A binder for this site on bacterial ribosome-binding factor A faced a mixed chemical surface. Along a target helix, nonpolar side chains lay among charged ones, while neighboring strands presented aromatic rings and small hydroxyl groups. The problem was to shield the nonpolar groups from water without leaving the polar ones short of partners.

The target sequence was: MDSIRQQKVAEMLKRNFSMVLAEEGKYIYGYSVMVSVTFVLITPDLQLAKIYLSVFNTENKQEPLLEMEENMPRLKQSLYARIKKQMRVMPEIKFFLDDTIDEMYKVDALLKKMHDENQFGEES

The starting design, a helical minibinder of 85 residues, was: SMTIVELVEEQVRVAQRIYNYLSPILDDPEKLARLEYLLNEFQAKASAYFASGGDKAKLSPAAPASRTLLNFIREVLEDMAAENQ

The predicted pose of the binder on its target:
Amino acid sequence: MDSIRQQKVAEMLKRNFSMVLAEEGKYIYGYSVMVSVTFVLITPDLQLAKIYLSVFNTENKQEPLLEMEENMPRLKQSLYARIKKQMRVMPEIKFFLDDTIDEMYKVDALLKKMHDENQFGEES
Amino acid sequence: SMTIVELVEEQVRVAQRIYNYLSPILDDPEKLARLEYLLNEFQAKASAYFASGGDKAKLSPAAPASRTLLNFIREVLEDMAAENQ
């Protein structure tokens, strides 16, 4: 479980980065693609922020993330300008596609296999 | 391709299936209670999203709830694997 400090920092980063994308995102990944920050996870030492992104209105969901990574210095500068009074040192930023459903399918398949093997024995 | 509403509906179905497989083999009552809490939180937020007709503002709470649930499930499975060694 994240500490109260981690939760507050993560929420502050989520709000401020969402504002950065609302202002600047269309110039990076286009006007028809929508990218939303779904959540932020931050390490206990507050040095790494993992920003999870949902991508809509496109079939290639990785392309907007690559375009954002190409523009990381600009995005970091805009984020820092918004949060500099609240944090002395800005964390490293990493973007992740929110691929929760794919991960859920993998866990579901693993548990199904464990269940089926337990029901029929352990030899195969 | 799947709509966003259909994607969240599928997450709810798969999350329930995962719970059904996992809950009978999870011996730790505190972990089981947290699993149930996180599932209920995700289901409630997804229901609000469905009732809104897919309002983006309601999607925002549902997405992190599903990820938080999944992260906890993975942590539980890792702990169970470690205990078997």
């Amino acid at each position: 479980m994240d500490s109260i400090r981690q939760q507050k920092v993560a929420e502050m980063l989520k709000r401020n980065f969402s504002m950065v994308l609302a202002e600047e995102g269309k110039y990076i990944y286009g006007y028809s693609v929508m990218v939303s920050v779904t959540f932020v996870l931050i390490t206990p030492d507050l040095q790494l922020a993992k920003i999870y992104l949902s991508v809509f209105n496109t079939e290639n969901k990785q392309e907007p993330l690559l375009e954002m990574e190409e523009n990381m210095p600009r995005l970091k500068q805009s984020l820092y300008a918004r949060i500099k009074k609240q944090m002395r040192v800005m964390p490293e930023i990493k973007f992740f596609l929110d691929d929760t459903i794919d991960e859920m399918y993998k866990v579901d398949a693993l548990l199904k296999k464990m269940h089926d093997e337990n029901q029929f024995g352990e030899e195969s | 391709s799947m709509t966003i509403v259909e994607l969240v509906e599928e997450q709810v179905r798969v999350a329930q299936r995962i719970y059904n497989y996992l809950s009978p083999i999870l011996d730790d009552p505190e972990k089981l209670a947290r699993l149930e809490y996180l599932l209920n939180e995700f289901q409630a937020k997804a229901s609000a999203y469905f009732a809104s007709g897919g309002d983006k503002a309601k999607l925002s709470p549902a997405a992190p709830a599903s990820r938080t649930l999944l992260n906890f499930i993975r942590e539980v499975l890792e702990d169970m694997a470690a205990e078997n060694q």

All structures and binding effects described here were predicted by computation, not measured in the laboratory. Each design was compared with its parent, the best design up to that point.

The first design carried p.Gln11Val. In binder helix 1, Gln11 had rested against target Ile101 and Met104. The binding outlook was likely negative, and the starting design remained the parent. No reliable bound structure emerged, but the short, branched valine may have been unable to fill the space that glutamine reached.

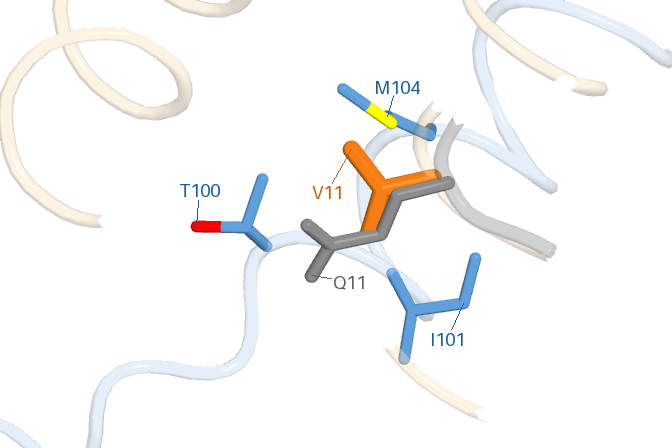
The p.Gln11Val variant is laid onto the parent's pose near target Thr100, Ile101 and Met104, with the old side chain gray, the new one orange and target residues blue. These views use one predicted model apiece and draw its polar contacts as dashes; the description keeps to bonds found in a majority of the models.

In p.Leu59Phe/p.Arg67Val, both changes lay in binder helix 3. Leu59 had lacked a steady contact, whereas Arg67 had formed a salt bridge with target Asp99 and both touched and hydrogen-bonded to Thr100. The pair was evaluated for binding, and the prediction was favorable, so it became the parent. Phe59 met target Thr38, Val67 met target Phe39, and binder Met2 gained a contact with target Phe56. Better coverage of the strands probably helped, although this comparison could not divide the credit.

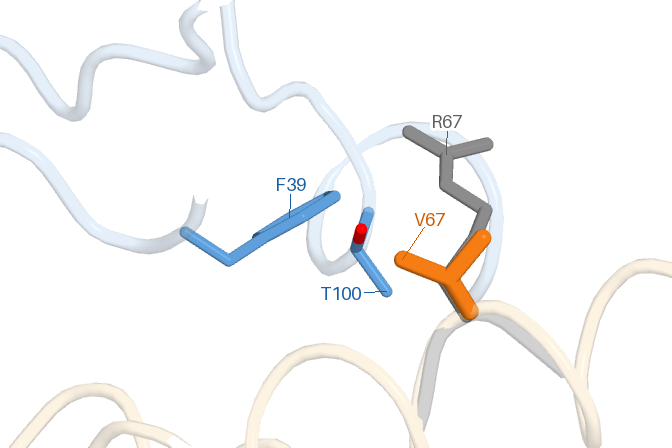
The p.Arg67Val change is shown near target Phe39 and Thr100, with the old binder laid onto the new pose.

The next design was p.Tyr21Arg/p.Ser60Gly. Binder Tyr21 had lain against target Leu111, Lys112 and His115, while Ser60 had only grazed target Glu11 and Lys14. Given these changes, the variant was expected to bind about as well as the parent, which was kept. Arg21 lost target His115 but retained the other two partners and formed a salt bridge with Asp108, plausibly an even trade.

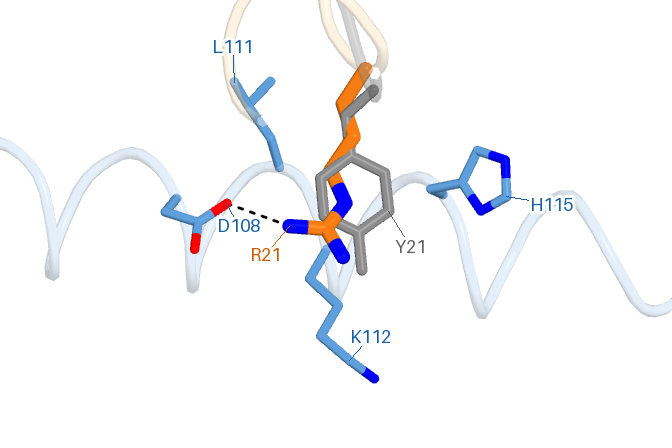
The p.Tyr21Arg change is shown with target Asp108, Leu111, Lys112 and His115.

The design p.Leu7Phe/p.Gln11Val altered adjacent turns of binder helix 1. Both old residues had touched target Ile101, and Gln11 had also reached target Met104. Modeling suggested a large loss of affinity, and the pair was discarded. No dependable pose was found; reshaping two neighbors at once may have spoiled the fit around Ile101.

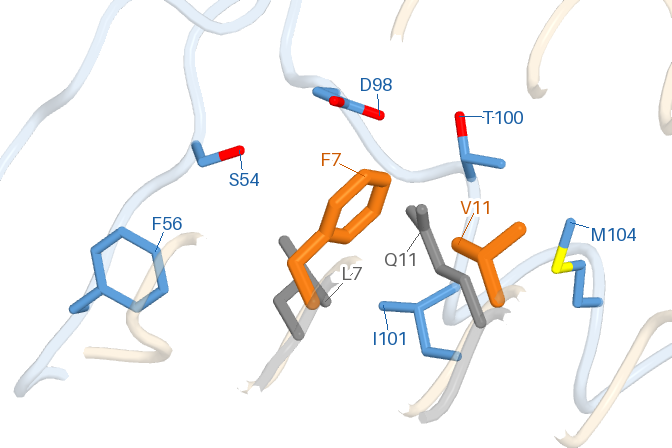
The p.Leu7Phe/p.Gln11Val variant is laid onto the parent's pose near target Phe56, Ile101 and Met104.

In p.Tyr21Arg/p.Ser60Pro, the binder again gave up the tyrosine beside target Leu111, Lys112 and His115, and the serine near target Glu11 and Lys14. The changes were predicted to be neutral for binding and were not retained. Pro60 made no steady contact. Arg21 touched target Leu111 and Lys112 and engaged Asp108 through a salt bridge and a hydrogen bond to its backbone, which may have compensated for the missing ring.

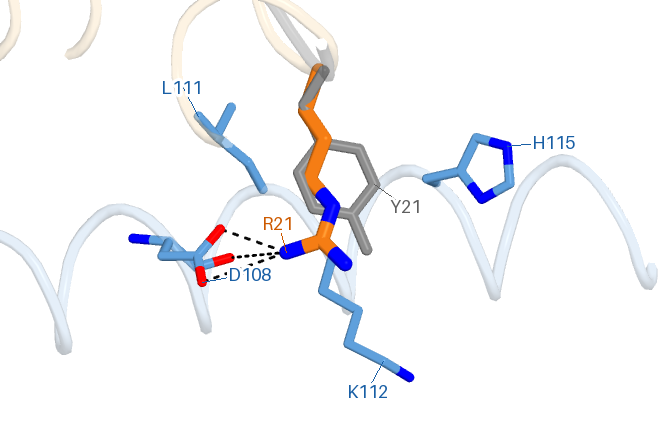
Target Asp108, Leu111, Lys112 and His115 are drawn around p.Tyr21Arg.

The change p.Ile18Tyr replaced a binder residue nestled among target Met104, Val107, Asp108 and Leu111. Its predicted binding outlook was strongly negative, so the parent stood. The variant could not be placed with confidence. Tyrosine was probably too bulky for this largely nonpolar patch on the target helix.

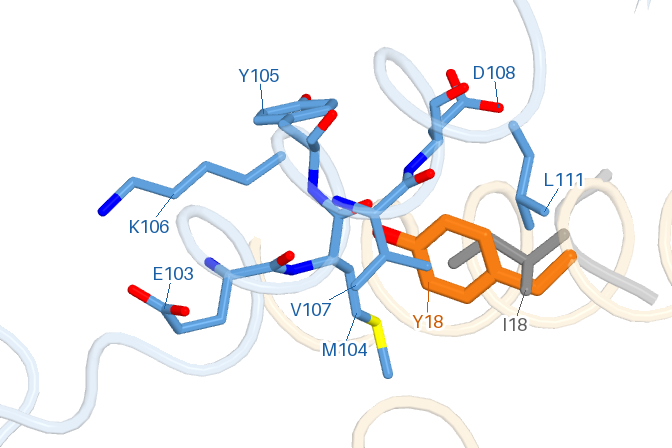
The p.Ile18Tyr variant is laid onto the parent's pose near target Met104, Val107, Asp108 and Leu111.

With p.Val67Arg, the binder valine touching target Phe39 reverted to arginine. The computed call on binding was neutral, and Val67 stayed. Arg67 contacted target Phe39, touched and hydrogen-bonded to Thr100, and formed salt bridges with Asp98, Asp99 and Glu103. Binder Leu7 replaced Met2 against target Phe56, and binder Ala63 lost target Phe39. The cost of stripping water from the charges may have offset the salt bridges. Because this variant differed from the start only by Phe59, it pointed to p.Leu59Phe as the source of the earlier gain.

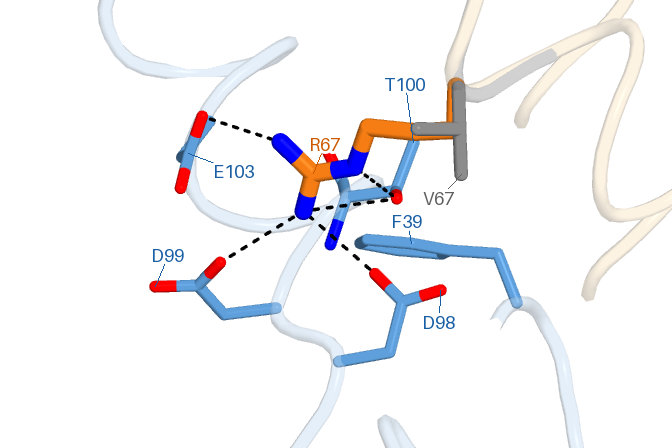
The p.Val67Arg change is shown near target Phe39, Asp98, Asp99, Thr100 and Glu103, with the old binder laid onto the new pose.

The design p.Glu10His replaced a binder glutamate that had touched target Ile101 and Tyr105 and hydrogen-bonded to the latter. Given this change, the variant was expected to fall far short of the parent in binding, and it was dropped. No trustworthy pose resulted. Histidine, with its rigid ring and no negative charge, may have been a poor substitute for the carboxylate beside Tyr105.

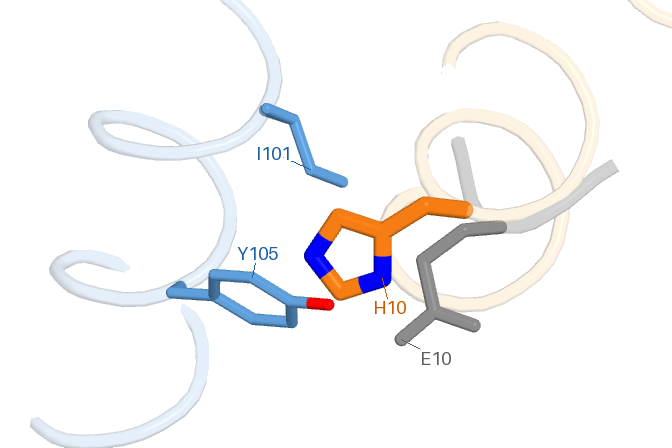
The p.Glu10His variant is laid onto the parent's pose near target Ile101 and Tyr105.

In p.Leu22Met/p.Leu70Met, binder Leu22 had contacted target Leu111, and binder Leu70 had contacted target Thr100, Glu103 and Met104. Modeling suggested that affinity was retained, and the parent was unchanged. The methionines kept those partners and Met70 added target Val107, while binder Met2 and Glu10 lost target Phe56 and Ile101, respectively. Both positions seemed to accept a flexible nonpolar chain of similar size.

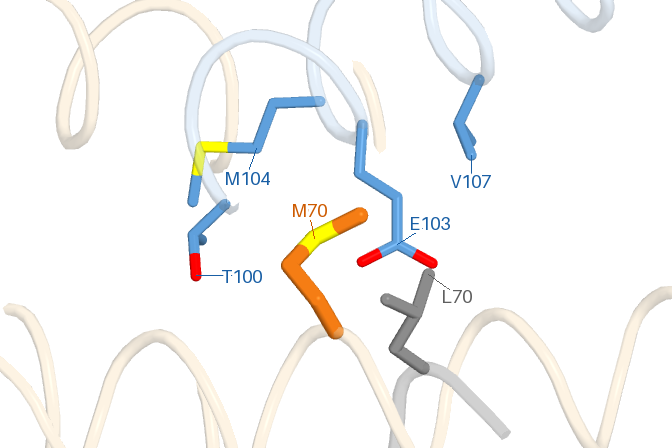
The p.Leu70Met change is shown with target Thr100, Glu103, Met104 and Val107.

The change p.Gln11Val was then made alone in the parent bearing Phe59 and Val67, where Gln11 still met target Ile101 and Met104. It was predicted to hurt binding and was set aside. Again no reliable pose emerged, suggesting that the altered helix 3 had not relieved the need for glutamine's reach.

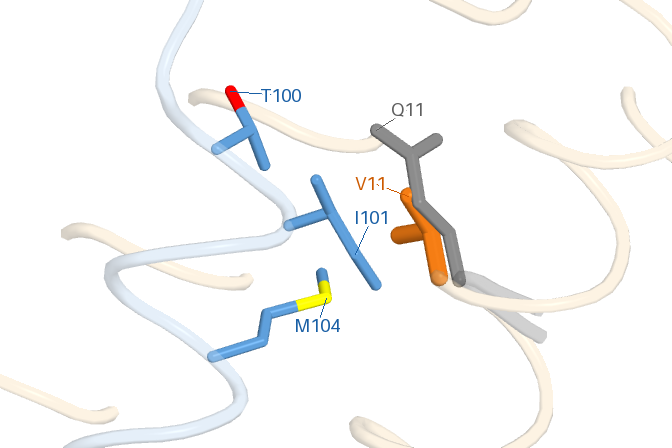
Target Thr100, Ile101 and Met104 are drawn with the p.Gln11Val variant laid onto the parent's pose.

The design p.Tyr21Ser/p.Pro64Ala replaced the binder tyrosine against target Leu111, Lys112 and His115, and a helix 3 proline against target Phe39. The binding outlook was likely neutral, and neither change was kept. Ser21 touched only Leu111, Ala64 retained Phe39, and binder Met2 lost target Phe56. A large side chain at position 21 thus appeared dispensable, unless Ala64 had masked its loss.

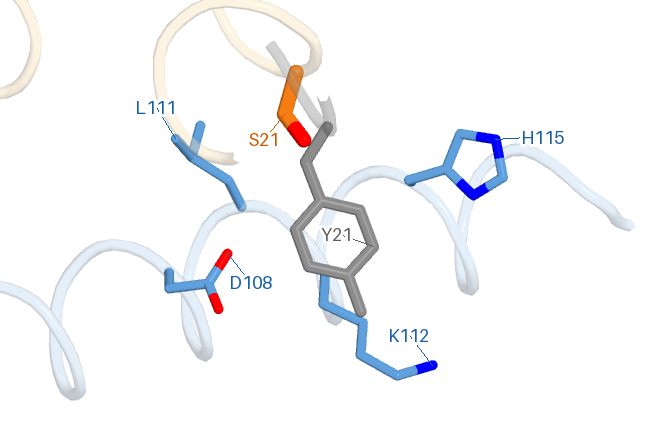
The p.Tyr21Ser change is shown with target Asp108, Leu111, Lys112 and His115.

The change p.Tyr21Phe removed only the hydroxyl from the binder ring beside target Leu111, Lys112 and His115. When its binding was evaluated, the prediction was strongly unfavorable, and tyrosine stayed. There was no dependable pose to explain so large an effect. Since the arginine and serine variants had been tolerated, this position may have needed a polar group more than a ring.

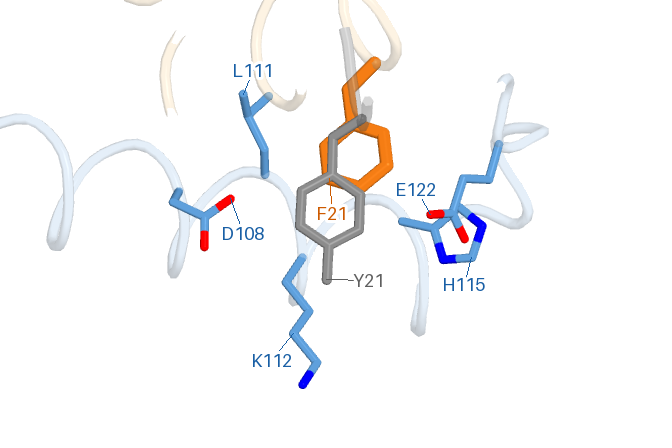
The p.Tyr21Phe change is shown with target Asp108, Leu111, Lys112, His115 and Glu122.

In p.Met2Val/p.Ile18Leu, the binder's loop residue Met2 had touched target Phe56, and its Ile18 had touched target Met104, Val107, Asp108 and Leu111. The variant was expected to bind far less well than the parent and was rejected. It could not be positioned reliably. Leucine matches isoleucine in size but branches differently, so shape may have mattered at position 18, although Val2 could also have been responsible.

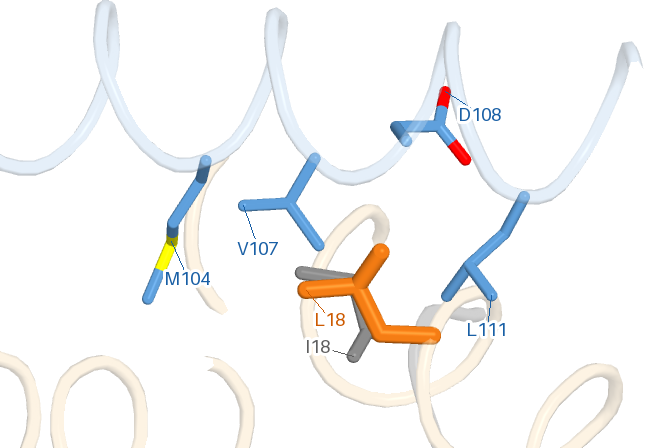
The p.Ile18Leu change is shown with target Met104, Val107, Asp108 and Leu111.

The single change p.Leu7Phe enlarged a binder side chain resting on target Ile101. Modeling suggested that the binder lost affinity, so leucine was kept. Phe7 touched target Phe56 as well as Ile101, and binder Ile4, Phe59 and Val67 gained target Met34, Ser36 and Thr100, respectively. However, binder Met2, Glu10 and Gln11 lost their respective contacts with target Phe56, Ile101 and Met104. The ring may have shifted helix 1, trading valuable contacts for lesser ones.

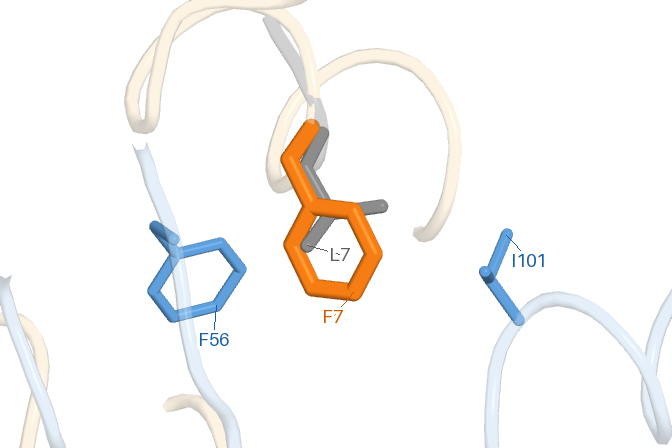
The p.Leu7Phe change is shown near target Phe56 and Ile101, with the old binder laid onto the new pose.

The design p.Met2Gln/p.Gln11Val replaced the binder methionine on target Phe56 and the glutamine on target Ile101 and Met104. The pair was predicted to hurt binding severely and was not carried forward. No credible pose was obtained. The loss exceeded that for p.Gln11Val alone, suggesting an added cost from placing a polar residue beside Phe56.

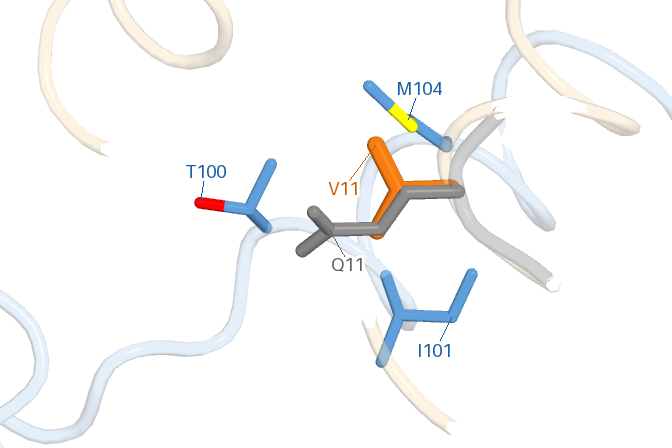
The p.Gln11Val change is shown near target Thr100, Ile101 and Met104, with the variant laid onto the parent's pose.

The change p.Ile4Pro lay near the beginning of binder helix 1, where isoleucine had touched target Ser36. The binding outlook was likely positive, and this design became the parent. Pro4 lay against target Phe56, which binder Met2 no longer touched. Proline is often tolerated in the first turn of a helix, and its ring probably made a compact partner for the aromatic face.

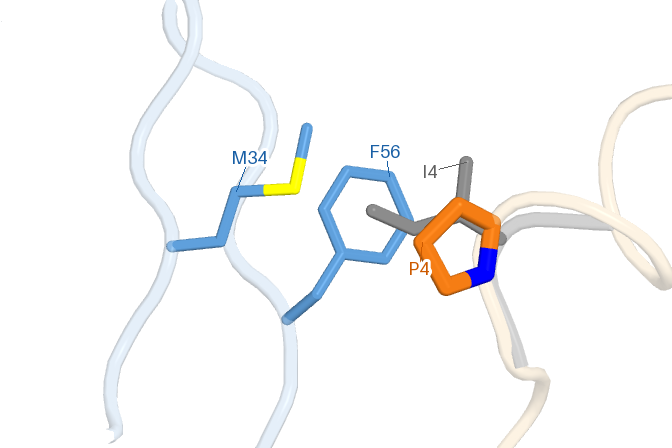
The p.Ile4Pro change is shown near target Met34 and Phe56, with the old binder laid onto the new pose.

In p.Glu10Arg/p.Ile18Val, binder Glu10 had touched target Ile101 and hydrogen-bonded to Tyr105, while binder Ile18 had met target Met104, Val107, Asp108 and Leu111. The computed call on binding was strongly unfavorable, and the parent was retained. No reliable complex was predicted. The charge reversal might have disturbed the hydrogen bond, or the smaller valine might have left a gap; the two effects could not be separated.

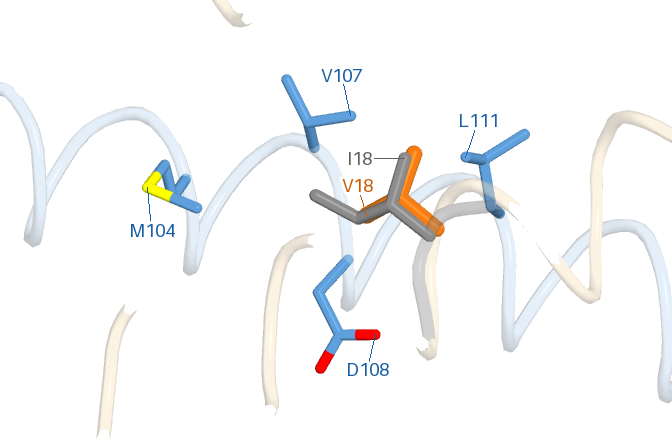
The p.Ile18Val change is shown near target Met104, Val107, Asp108 and Leu111, with the variant laid onto the parent's pose.

The change p.Pro64Gly removed a binder proline that, in this parent, only brushed target Lys14 and Thr38. Given this change, the variant was expected to surpass the parent in binding by a wide margin, and it took the parent's place. Gly64 made the same faint contacts, but binder Ser60 gained a hydrogen bond to the backbone of target Val37. Glycine's flexibility may have let helix 3 settle against the strand, a freedom that alanine would have offered less of in the earlier paired design.

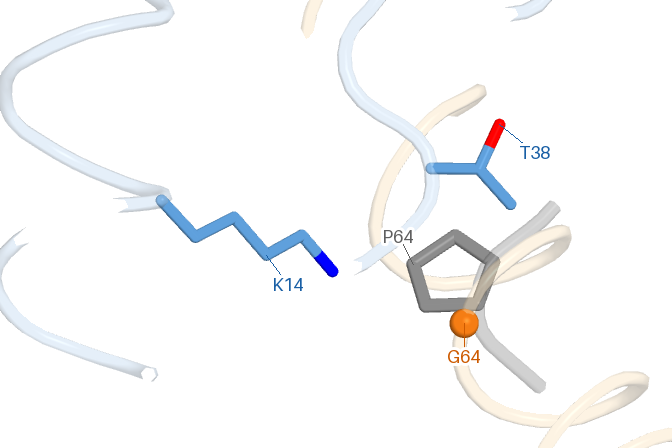
The p.Pro64Gly change is shown with target Lys14 and Thr38.

The design p.Pro61Asp/p.Val67Arg altered binder Pro61, which had no steady partner, and Val67, which now touched target Phe39 and Thr100. Modeling suggested that the binder gained affinity, and both changes were kept. Arg67 retained those contacts and added a salt bridge to target Asp99 and a hydrogen bond to Thr100. Asp61 grazed target Lys14, while binder Lys56 and Phe59 lost target Met34. Complementary charges may have helped. Arginine alone had been neutral in an earlier parent, so the gain could have come from Asp61, the altered setting, or both.

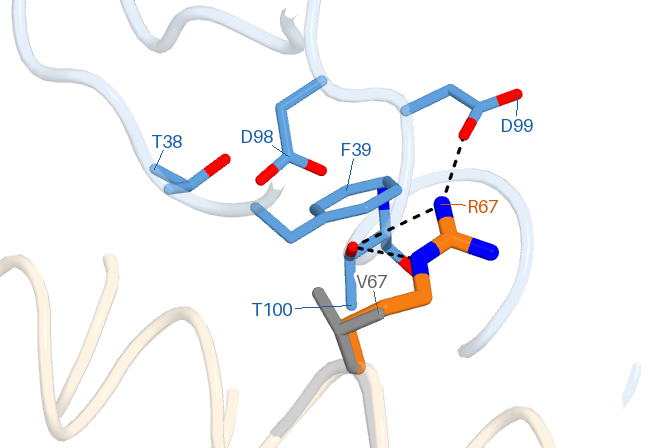
The p.Val67Arg change is shown with target Thr38, Phe39, Asp98, Asp99 and Thr100.

This design was the best overall and was predicted to bind far better than the start. It carried p.Ile4Pro/p.Leu59Phe/p.Pro61Asp/p.Pro64Gly, with position 67 restored to arginine.

Its sequence was: SMTPVELVEEQVRVAQRIYNYLSPILDDPEKLARLEYLLNEFQAKASAYFASGGDKAKFSDAAGASRTLLNFIREVLEDMAAENQ

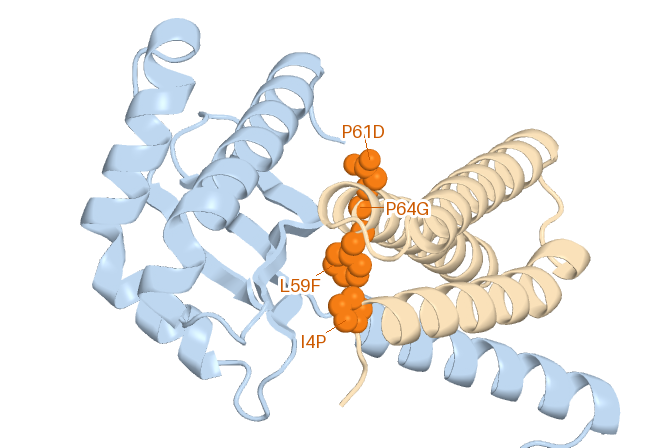
The whole final complex is shown with the target pale blue, the binder pale orange and the side chains that differ from the start as orange spheres.

Along the target helix, the predictions favored a closely fitted binder face: Leu7 on target Ile101, Glu10 hydrogen-bonded to target Tyr105, Gln11 on target Met104, and Ile18 among target Met104, Val107 and Leu111. Binder Val14 and Leu77 added nonpolar contacts and Arg17 paired with target Asp108, although none of the three was varied. Binder positions 22 and 70 accepted leucine or methionine, and position 21 accepted side chains bearing a polar group.

Against the strands, the predictions favored binder Pro4 and Phe59 around target Phe56, and glycine at binder position 64, with Ser60 hydrogen-bonded to the backbone of target Val37. Binder Arg67, paired with target Asp99, was favored in the company of Asp61. The changes to avoid, by the same predictions, were aromatic bulk at binder positions 7 and 18, histidine at 10, valine at 11 and phenylalanine at 21. Every design that replaced Glu10 or Ile18 was predicted to bind far worse, making those residues the most prudent to preserve.